# Shaping a minibinder for a Lachnospiraceae DUF4397 protein

The target is a DUF4397 domain-containing protein from Lachnospiraceae.

Target sequence: MSSLLEILSPMPIYSFLIIYYTNSFLRSGFMQKKEMVPQAFIRFFHAFPSGESFTLYLDEKPLAQDLLFEDFTHYFSLEPGTHTLELRHTHTHEMITTKKISVFNQKIYTCLIAPASFKLLTPICFFLEDIRRPLPDGHLVIRLGHFAATISRLELSLEEEKTLFRHISFGELSSYTAFPPGNYTLKLQEAATHTVLFTQSIKLKPYRFYSVYAVGQGTKDYPYLAILPLDGPSYL

Starting minibinder: DEDYTRRFGRKLLDVRIDGEDIVIRIFRVDRDGRRRLLKEFDFDRSDFEDDEELEEFIDELEDYLQRHRAL

The predicted pose of the binder on its target:
Amino acid sequence: MSSLLEILSPMPIYSFLIIYYTNSFLRSGFMQKKEMVPQAFIRFFHAFPSGESFTLYLDEKPLAQDLLFEDFTHYFSLEPGTHTLELRHTHTHEMITTKKISVFNQKIYTCLIAPASFKLLTPICFFLEDIRRPLPDGHLVIRLGHFAATISRLELSLEEEKTLFRHISFGELSSYTAFPPGNYTLKLQEAATHTVLFTQSIKLKPYRFYSVYAVGQGTKDYPYLAILPLDGPSYL
Amino acid sequence: DEDYTRRFGRKLLDVRIDGEDIVIRIFRVDRDGRRRLLKEFDFDRSDFEDDEELEEFIDELEDYLQRHRAL
Repeated sequence: MSSLLEILSPMPIYSFLIIYYTNSFLRSGFMQKKEMVPQAFIRFFHAFPSGESFTLYLDEKPLAQDLLFEDFTHYFSLEPGTHTLELRHTHTHEMITTKKISVFNQKIYTCLIAPASFKLLTPICFFLEDIRRPLPDGHLVIRLGHFAATISRLELSLEEEKTLFRHISFGELSSYTAFPPGNYTLKLQEAATHTVLFTQSIKLKPYRFYSVYAVGQGTKDYPYLAILPLDGPSYL
Repeated sequence: DEDYTRRFGRKLLDVRIDGEDIVIRIFRVDRDGRRRLLKEFDFDRSDFEDDEELEEFIDELEDYLQRHRAL
């Protein structure tokens, strides 16, 4: 393994190698109670289909800076309790919205920036929980969040004959549903017309929490797509 | 077999295994579909104790790419 560490690479791959070897070390017998320090977790996700860059502040501290469409952050830790969230344009510093949020010990959250409605392309912040839950043996859980502009209701399937999520309205986040691991073709469709909006080959692995976020606005620059992050309950 | 590509948002993971040679590439894909190489790992199969270690490395790399799509 002569090139596993490259100090000259400035980006997430160097961090991956540190995380990979740290996790291996911790699993070897030094894993301790995670709840020793009271903390909650939050990530930020730019799901607004535009070229605008946003910066998010938590209690006046810039946490997520220079986010572009499709980007999401790692989870930041924060103290349980009430915090003030501010969303601003990065370059003008103009306030878009401010919101008080309450976070609880060991809970995991996603703040998602998306259109206010499928007809109103004004950025707002959706405050979502990445809910921990038991996983059926050998299974994963998956959910659908609908934030695609101009689309009133969506369907999602992973297998040709079976719709997994039906009639998901804009701004709705489904519950986590158990699903077997495997290789699938993800398909997003408009519910009323069955028009296929997006397809992608995906791999789903056991014992993981996945979210499918449908985003975009159906233009050349911002086509409809699904973004499939690995949610914090998988590893926090 | 073992060659595949997988999309993680604007990042693309490309794994190619040819006998003893293992090449793993990570690209950034722009809106026009152009790929820009971000990182390449060149391994020999002997760099891993067994196939299970290689699979674990790739599995954790995929998880990392699904966790860290910003920056």

Every structure and binding outcome here is computed, not measured.

## The binder's helix and nearby loops

The first variant has lysine in place of Glu60 and glycine in place of His68, and set against the starting design, its predicted binding is superior. Glu60, on the helix, rests against the target's Phe16 and Tyr20 and forms a salt bridge with its Arg27. Lysine keeps only the Tyr20 contact and brings a positive charge near Arg27, which hardly explains a gain. In the loop after the helix, both histidine and glycine just graze the target around Phe72 and His74.

The benefit may arise elsewhere: the binder's Arg7 gains a salt bridge to target Glu70, and its Arg10 and Arg28 engage target Asp71, although contacts with the target's Pro12, Lys203 and Arg208 are lost. Neither mutation can be credited alone, and both pass into the current lead.

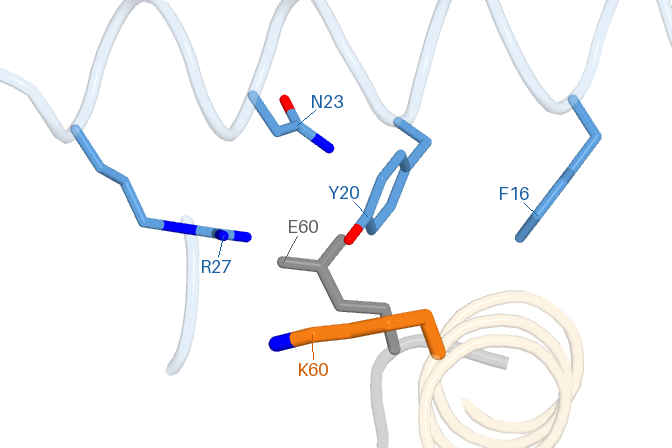
Lysine in place of Glu60, with the old side chain in gray, the new one in orange, and target Phe16, Tyr20, Asn23 and Arg27 in blue. The close-ups each come from a single predicted structure, whose polar contacts are dashed; a bond that most other predictions lack is treated as absent in the text.

Next comes glutamate in place of Asp63, a predicted improvement on the current lead. From the helix, aspartate forms salt bridges with the target's Lys205 and Arg208. Glutamate keeps the Arg208 bridge and also lies against target Leu230, while the binder's Glu62, Tyr64 and Gln66 shed some contacts. The extra methylene plausibly lets the side chain cover a hydrophobic surface while still pairing its charge. Glu63 is kept.

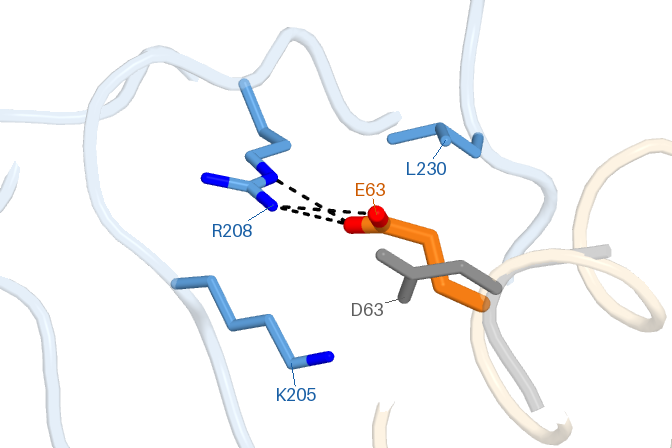
Glutamate in place of Asp63, with target Lys205, Arg208 and Leu230.

Applied together, leucine in place of Arg10 and asparagine in place of Asp59 are predicted to be highly detrimental to binding. In the lead, Arg10 hydrogen-bonds to the backbone of target Phe69 and leans on target Asp71. Asp59 forms a salt bridge with target Lys203 and a backbone hydrogen bond to target Lys205. The variant cannot be placed reliably on the target. Each mutation removes a charge that faces an opposite one, so either could be responsible, and both are dropped.

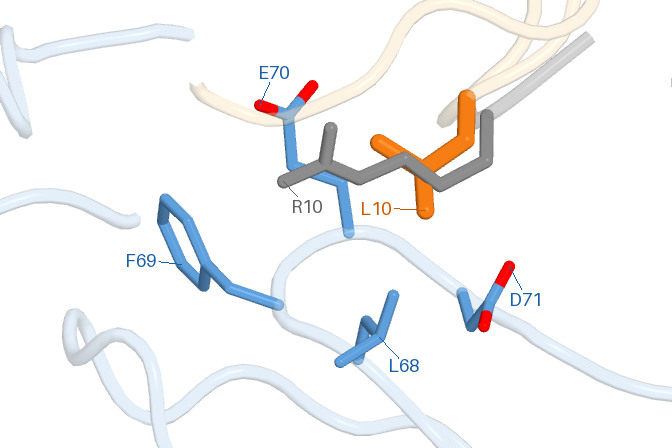
Leucine in place of Arg10, with target Leu68, Phe69, Glu70 and Asp71.

With methionine in place of Ile26 and leucine in place of Gly68, predicted binding trails the lead's by a wide margin. Ile26, on a strand, has no consistent target contact, and Gly68 skims the target's Phe72, Thr73 and His74. Again no dependable bound structure emerges. Leucine may crowd that target loop, or methionine may disturb the binder's own fold. The lead stands.

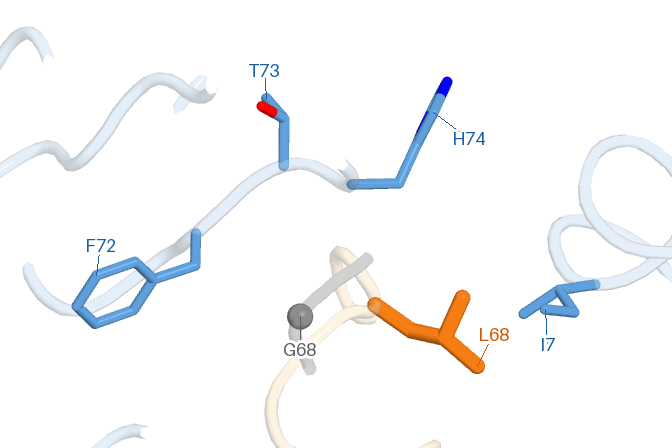
Leucine in place of Gly68, with target Ile7, Phe72, Thr73 and His74.

Set against the lead, a variant with methionine in place of Arg67 shows superior computed binding. Arginine at this helix position contacts target Tyr235, whereas methionine contacts both Tyr235 and Leu230, and the binder shifts on the target. A flexible, uncharged side chain probably suits this hydrophobic patch better than one with a charged tip. Met67 joins the lead.

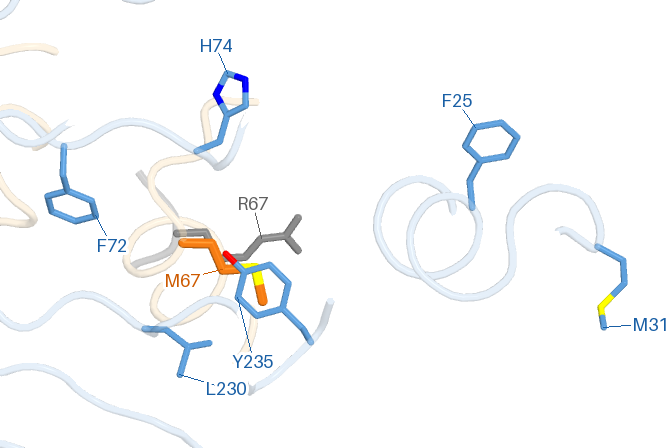
Methionine in place of Arg67, with target residues including Phe72, His74, Leu230 and Tyr235.

## The binder's strands, loops and helix ends

Glutamine in place of Arg31, along with asparagine in place of Phe43, brings no predicted change from the lead. Arg31, in a loop, lies against target Leu68, while glutamine only brushes that residue and Gly51. On the fourth strand, position 43 trades target Pro12 for Ile13. The binder's Phe41 also reaches Ile13 and its Phe57 meets target Leu17, perhaps offsetting the losses. Neither mutation is retained.

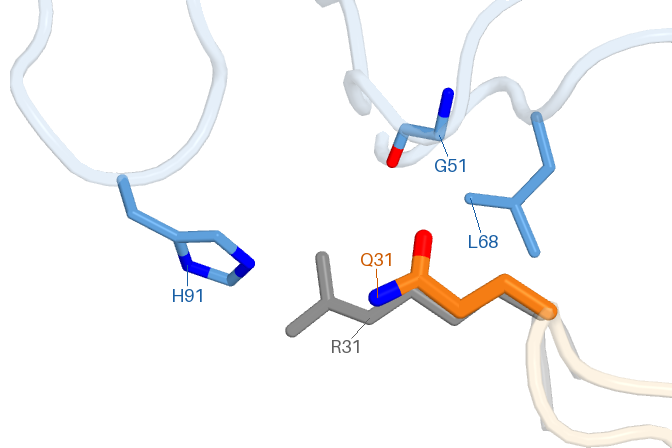
Glutamine in place of Arg31, with target Gly51, Leu68 and His91.

On its own, asparagine in place of Phe43 is predicted to be neutral. The contact again moves from target Pro12 to Ile13, the binder's Phe41 and Phe57 make the same gains, and its Lys60 touches target Phe16. The aromatic ring seems dispensable when nearby side chains can fill in, but with no advantage to the swap, Phe43 stays.

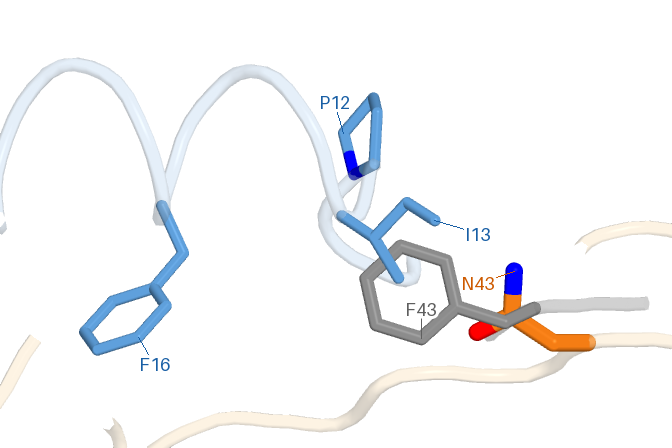
Asparagine in place of Phe43, with target Pro12, Ile13 and Phe16.

With tyrosine in place of Gly9 and phenylalanine in place of Gln66, modelled binding falls far behind the lead's. Gly9 sits in a loop, lightly touching target Glu70 and Phe72. Gln66, on the helix, hydrogen-bonds to the backbone of target Leu228, and its own backbone bonds to that of target Leu230. The variant's position on the target is uncertain. Phenylalanine cannot make glutamine's side-chain hydrogen bond, and tyrosine may strain a loop shaped around glycine, but these effects cannot be separated. Both mutations are discarded.

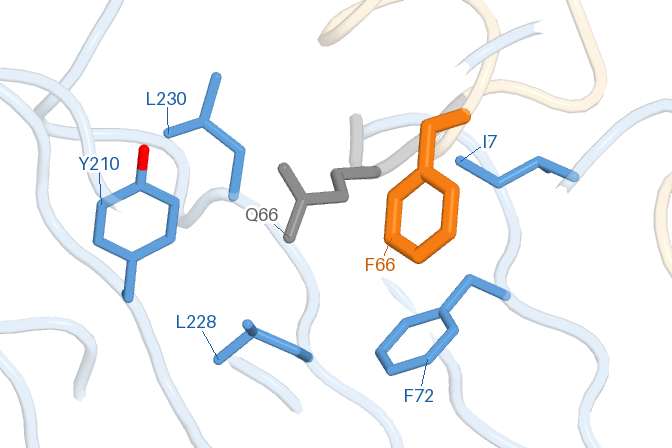
Phenylalanine in place of Gln66, with target residues including Tyr210, Leu228 and Leu230.

When glutamine in place of Arg31 is compared with the lead by itself, predicted binding is indistinguishable. Glutamine holds the contact with target Leu68 and adds a hydrogen bond to the backbone of target Ser50. The positive charge appears unnecessary, and the new bond may merely replace one to water. The lead keeps Arg31.

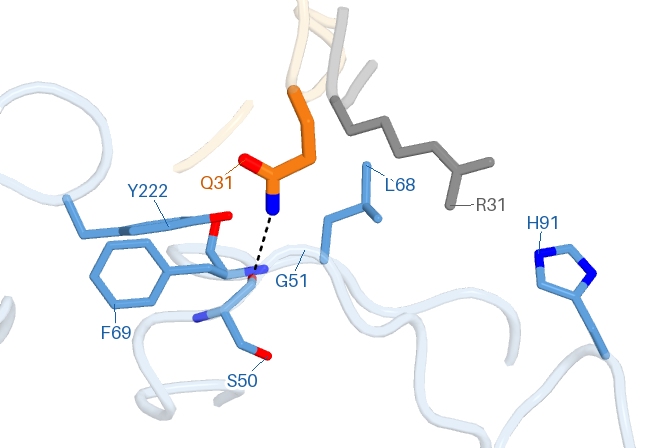
Glutamine in place of Arg31, with target residues including Ser50, Gly51 and Leu68.

Alanine in place of Glu53 registers no computed change from the lead. Neither side chain makes lasting contact with the target from this part of the helix, which likely explains the result. The mutation is not carried forward.

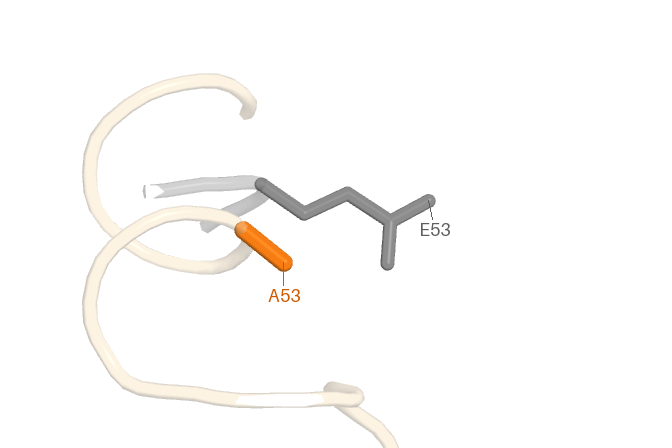
Alanine in place of Glu53, with no target residue close enough to draw.

Valine in place of Arg10 is predicted to be detrimental to binding. Arginine lies across the target's Leu68 and Asp71 and hydrogen-bonds to the backbone of its Phe69. Valine loses that bond and sits against target Glu70 and Asp71, where a short, nonpolar side chain is probably a poor match. The binder's Arg31 leaves target Leu68 for Glu70, Asp221 and Tyr222, apparently without making up the difference. Arg10 remains.

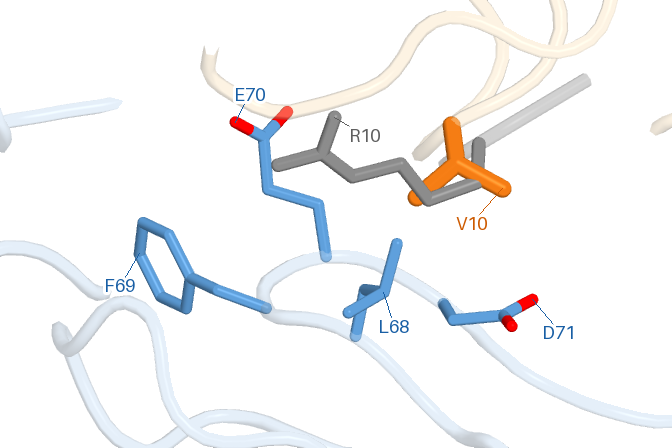
Valine in place of Arg10, with target Leu68, Phe69, Glu70 and Asp71.

With glutamine in place of Phe43, expected binding resembles the lead's. Like asparagine, glutamine exchanges target Pro12 for Ile13, which the binder's Phe41 now also touches, while its Arg31 loses target Leu68. This supports the view that position 43 tolerates smaller, polar side chains. The lead is unchanged.

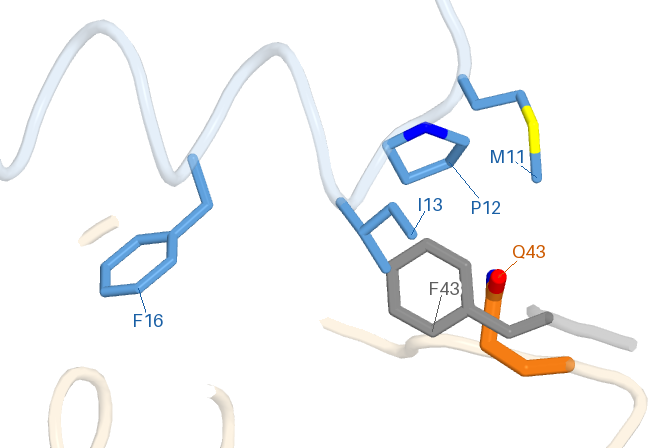
Glutamine in place of Phe43, with target Met11, Pro12, Ile13 and Phe16.

A variant with tyrosine in place of Phe48 is indistinguishable from the lead in predicted binding. Phenylalanine in this loop has no regular partner on the target, whereas tyrosine reaches target Ile13. The binder's Glu53 meets Ile13 too, and its Glu56 hydrogen-bonds to target Tyr21, but its Lys60 approaches the like charge of target Lys205. These changes may cancel or simply matter little, and Phe48 stays.

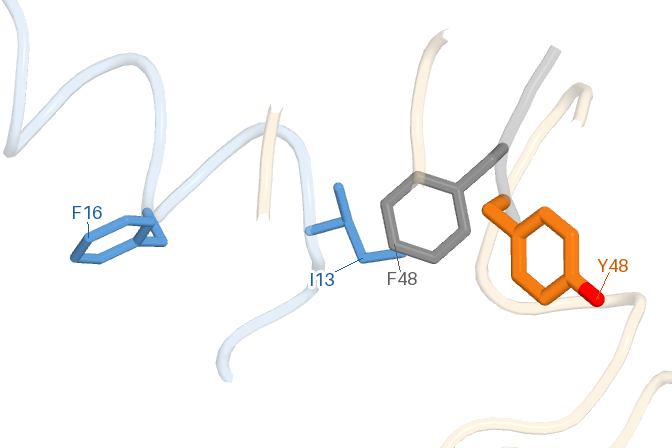
Tyrosine in place of Phe48, with target Ile13 and Phe16.

## The target's Leu68 loop and N-terminal stretch

Histidine in place of Arg10 marks a large predicted regression from the lead. Histidine preserves the contacts with target Leu68 and Asp71 and the hydrogen bond to target Phe69, and even adds a backbone hydrogen bond to Asp71. The contacts therefore do not explain the drop. One possibility is that this acidic loop favors a positive charge, which valine lacks and histidine mostly lacks at neutral pH. The mutation is dropped.

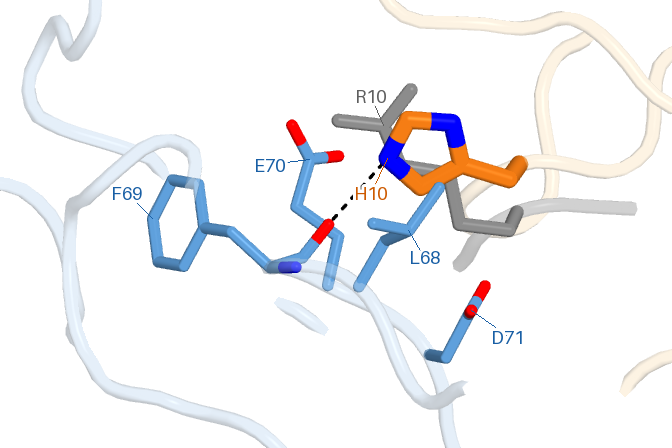
Histidine in place of Arg10, with target Leu68, Phe69, Glu70 and Asp71.

Alanine in place of Ser46 is predicted to be neutral for binding. This loop position has no stable target contact with either residue, so the interface presumably has little use for the hydroxyl. The lead keeps serine.

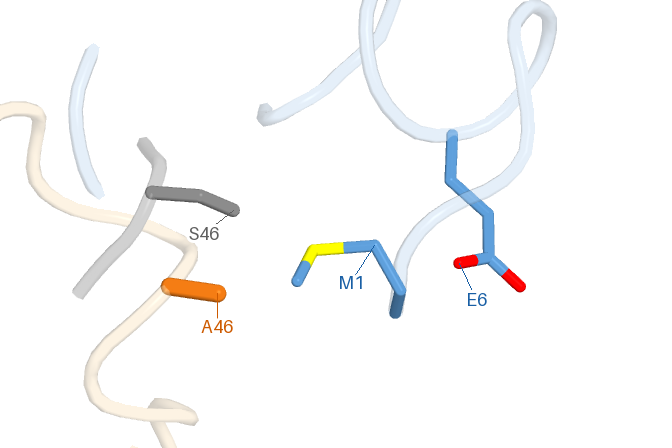
Alanine in place of Ser46, with target Met1 and Glu6.

With asparagine in place of Asp47, computed binding is much like the lead's. Aspartate only grazes target Ile13, and asparagine settles against target Met11. Neither the charge nor the new contact seems to count for much, and the mutation is left out.

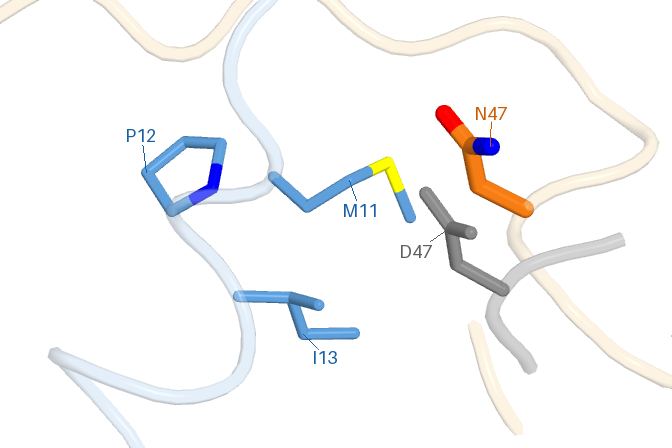
Asparagine in place of Asp47, with target Met11, Pro12 and Ile13.

Set beside the lead, a variant with isoleucine in place of Asp30 has about the same predicted binding. From the third strand, both residues merely skim target Leu68, so the added hydrophobic bulk probably finds little to bury. New hydrogen bonds from the binder's Arg31 to target His91 and from its Lys60 to target Tyr21 bring no evident benefit. Asp30 stays.

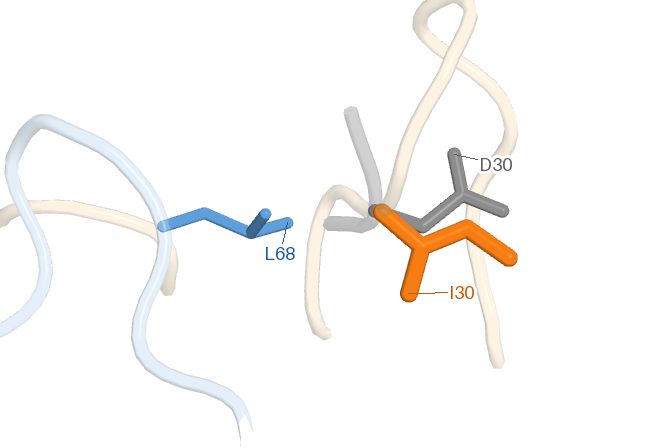
Isoleucine in place of Asp30, with target Leu68.

Valine in place of Leu71 amounts to no predicted change from the lead. The binder's terminal leucine rests on target Ile19, a contact the shorter valine does not sustain. The binder's Arg10 also loses target Leu68, and its Arg28 loses a hydrogen bond to the backbone of target Asp66. These contacts appear expendable, but valine is not adopted.

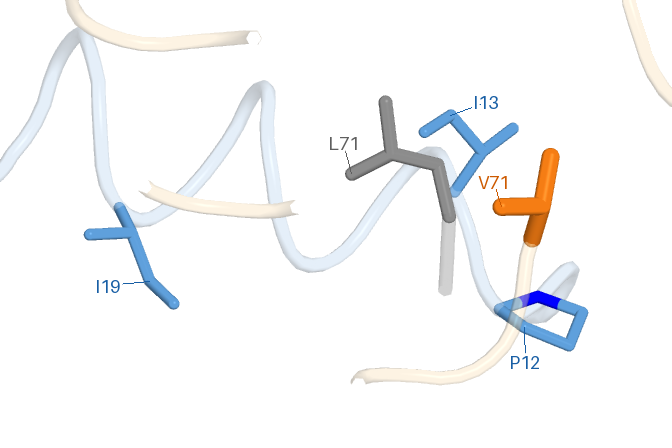
Valine in place of Leu71, with target Pro12, Ile13 and Ile19.

## The whole interface

The best design carries Lys60, Glu63, Met67 and Gly68. It is predicted to bind far better than the starting design, and its interface is modelled with confidence.

Final sequence: DEDYTRRFGRKLLDVRIDGEDIVIRIFRVDRDGRRRLLKEFDFDRSDFEDDEELEEFIDKLEEYLQMGRAL

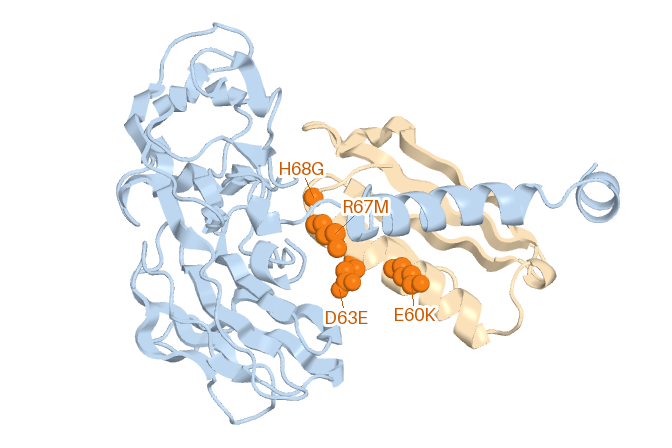
The final complex, with the target in pale blue, the binder in pale orange, and side chains that differ from the start as orange spheres.

At the target's acidic Glu70 and Asp71, the predictions favor arginines, which the binder supplies at positions 7, 10 and 28. The evidence is clearest for Arg10, where both valine and histidine weaken predicted binding.

Along the helix, they favor acids facing the target's Lys203, Lys205 and Arg208. Asp59 pairs with the first, and Glu63, preferred over aspartate, pairs with the other two in the final model while touching target Leu230. Methionine is preferred over arginine at position 67, against target Leu230 and Tyr235. Nearby, Gln66 hydrogen-bonds to the target backbone at Leu228 and Leu230, and Gly68 does so at His74. Bulky hydrophobic replacements for either look risky, as does removing the charge of Asp59, though each was tried only alongside another mutation. Lys60 likewise has no separately established benefit.

The mutations tried at binder positions 30, 31, 43, 46, 47, 48, 53 and 71 leave predicted binding about the same, even when they add contacts. The predictions chiefly favor a binder that keeps arginine on the acidic loop, offers acids to the basic patch, and covers the target's Leu230 and Tyr235 with a flexible, nonpolar side chain.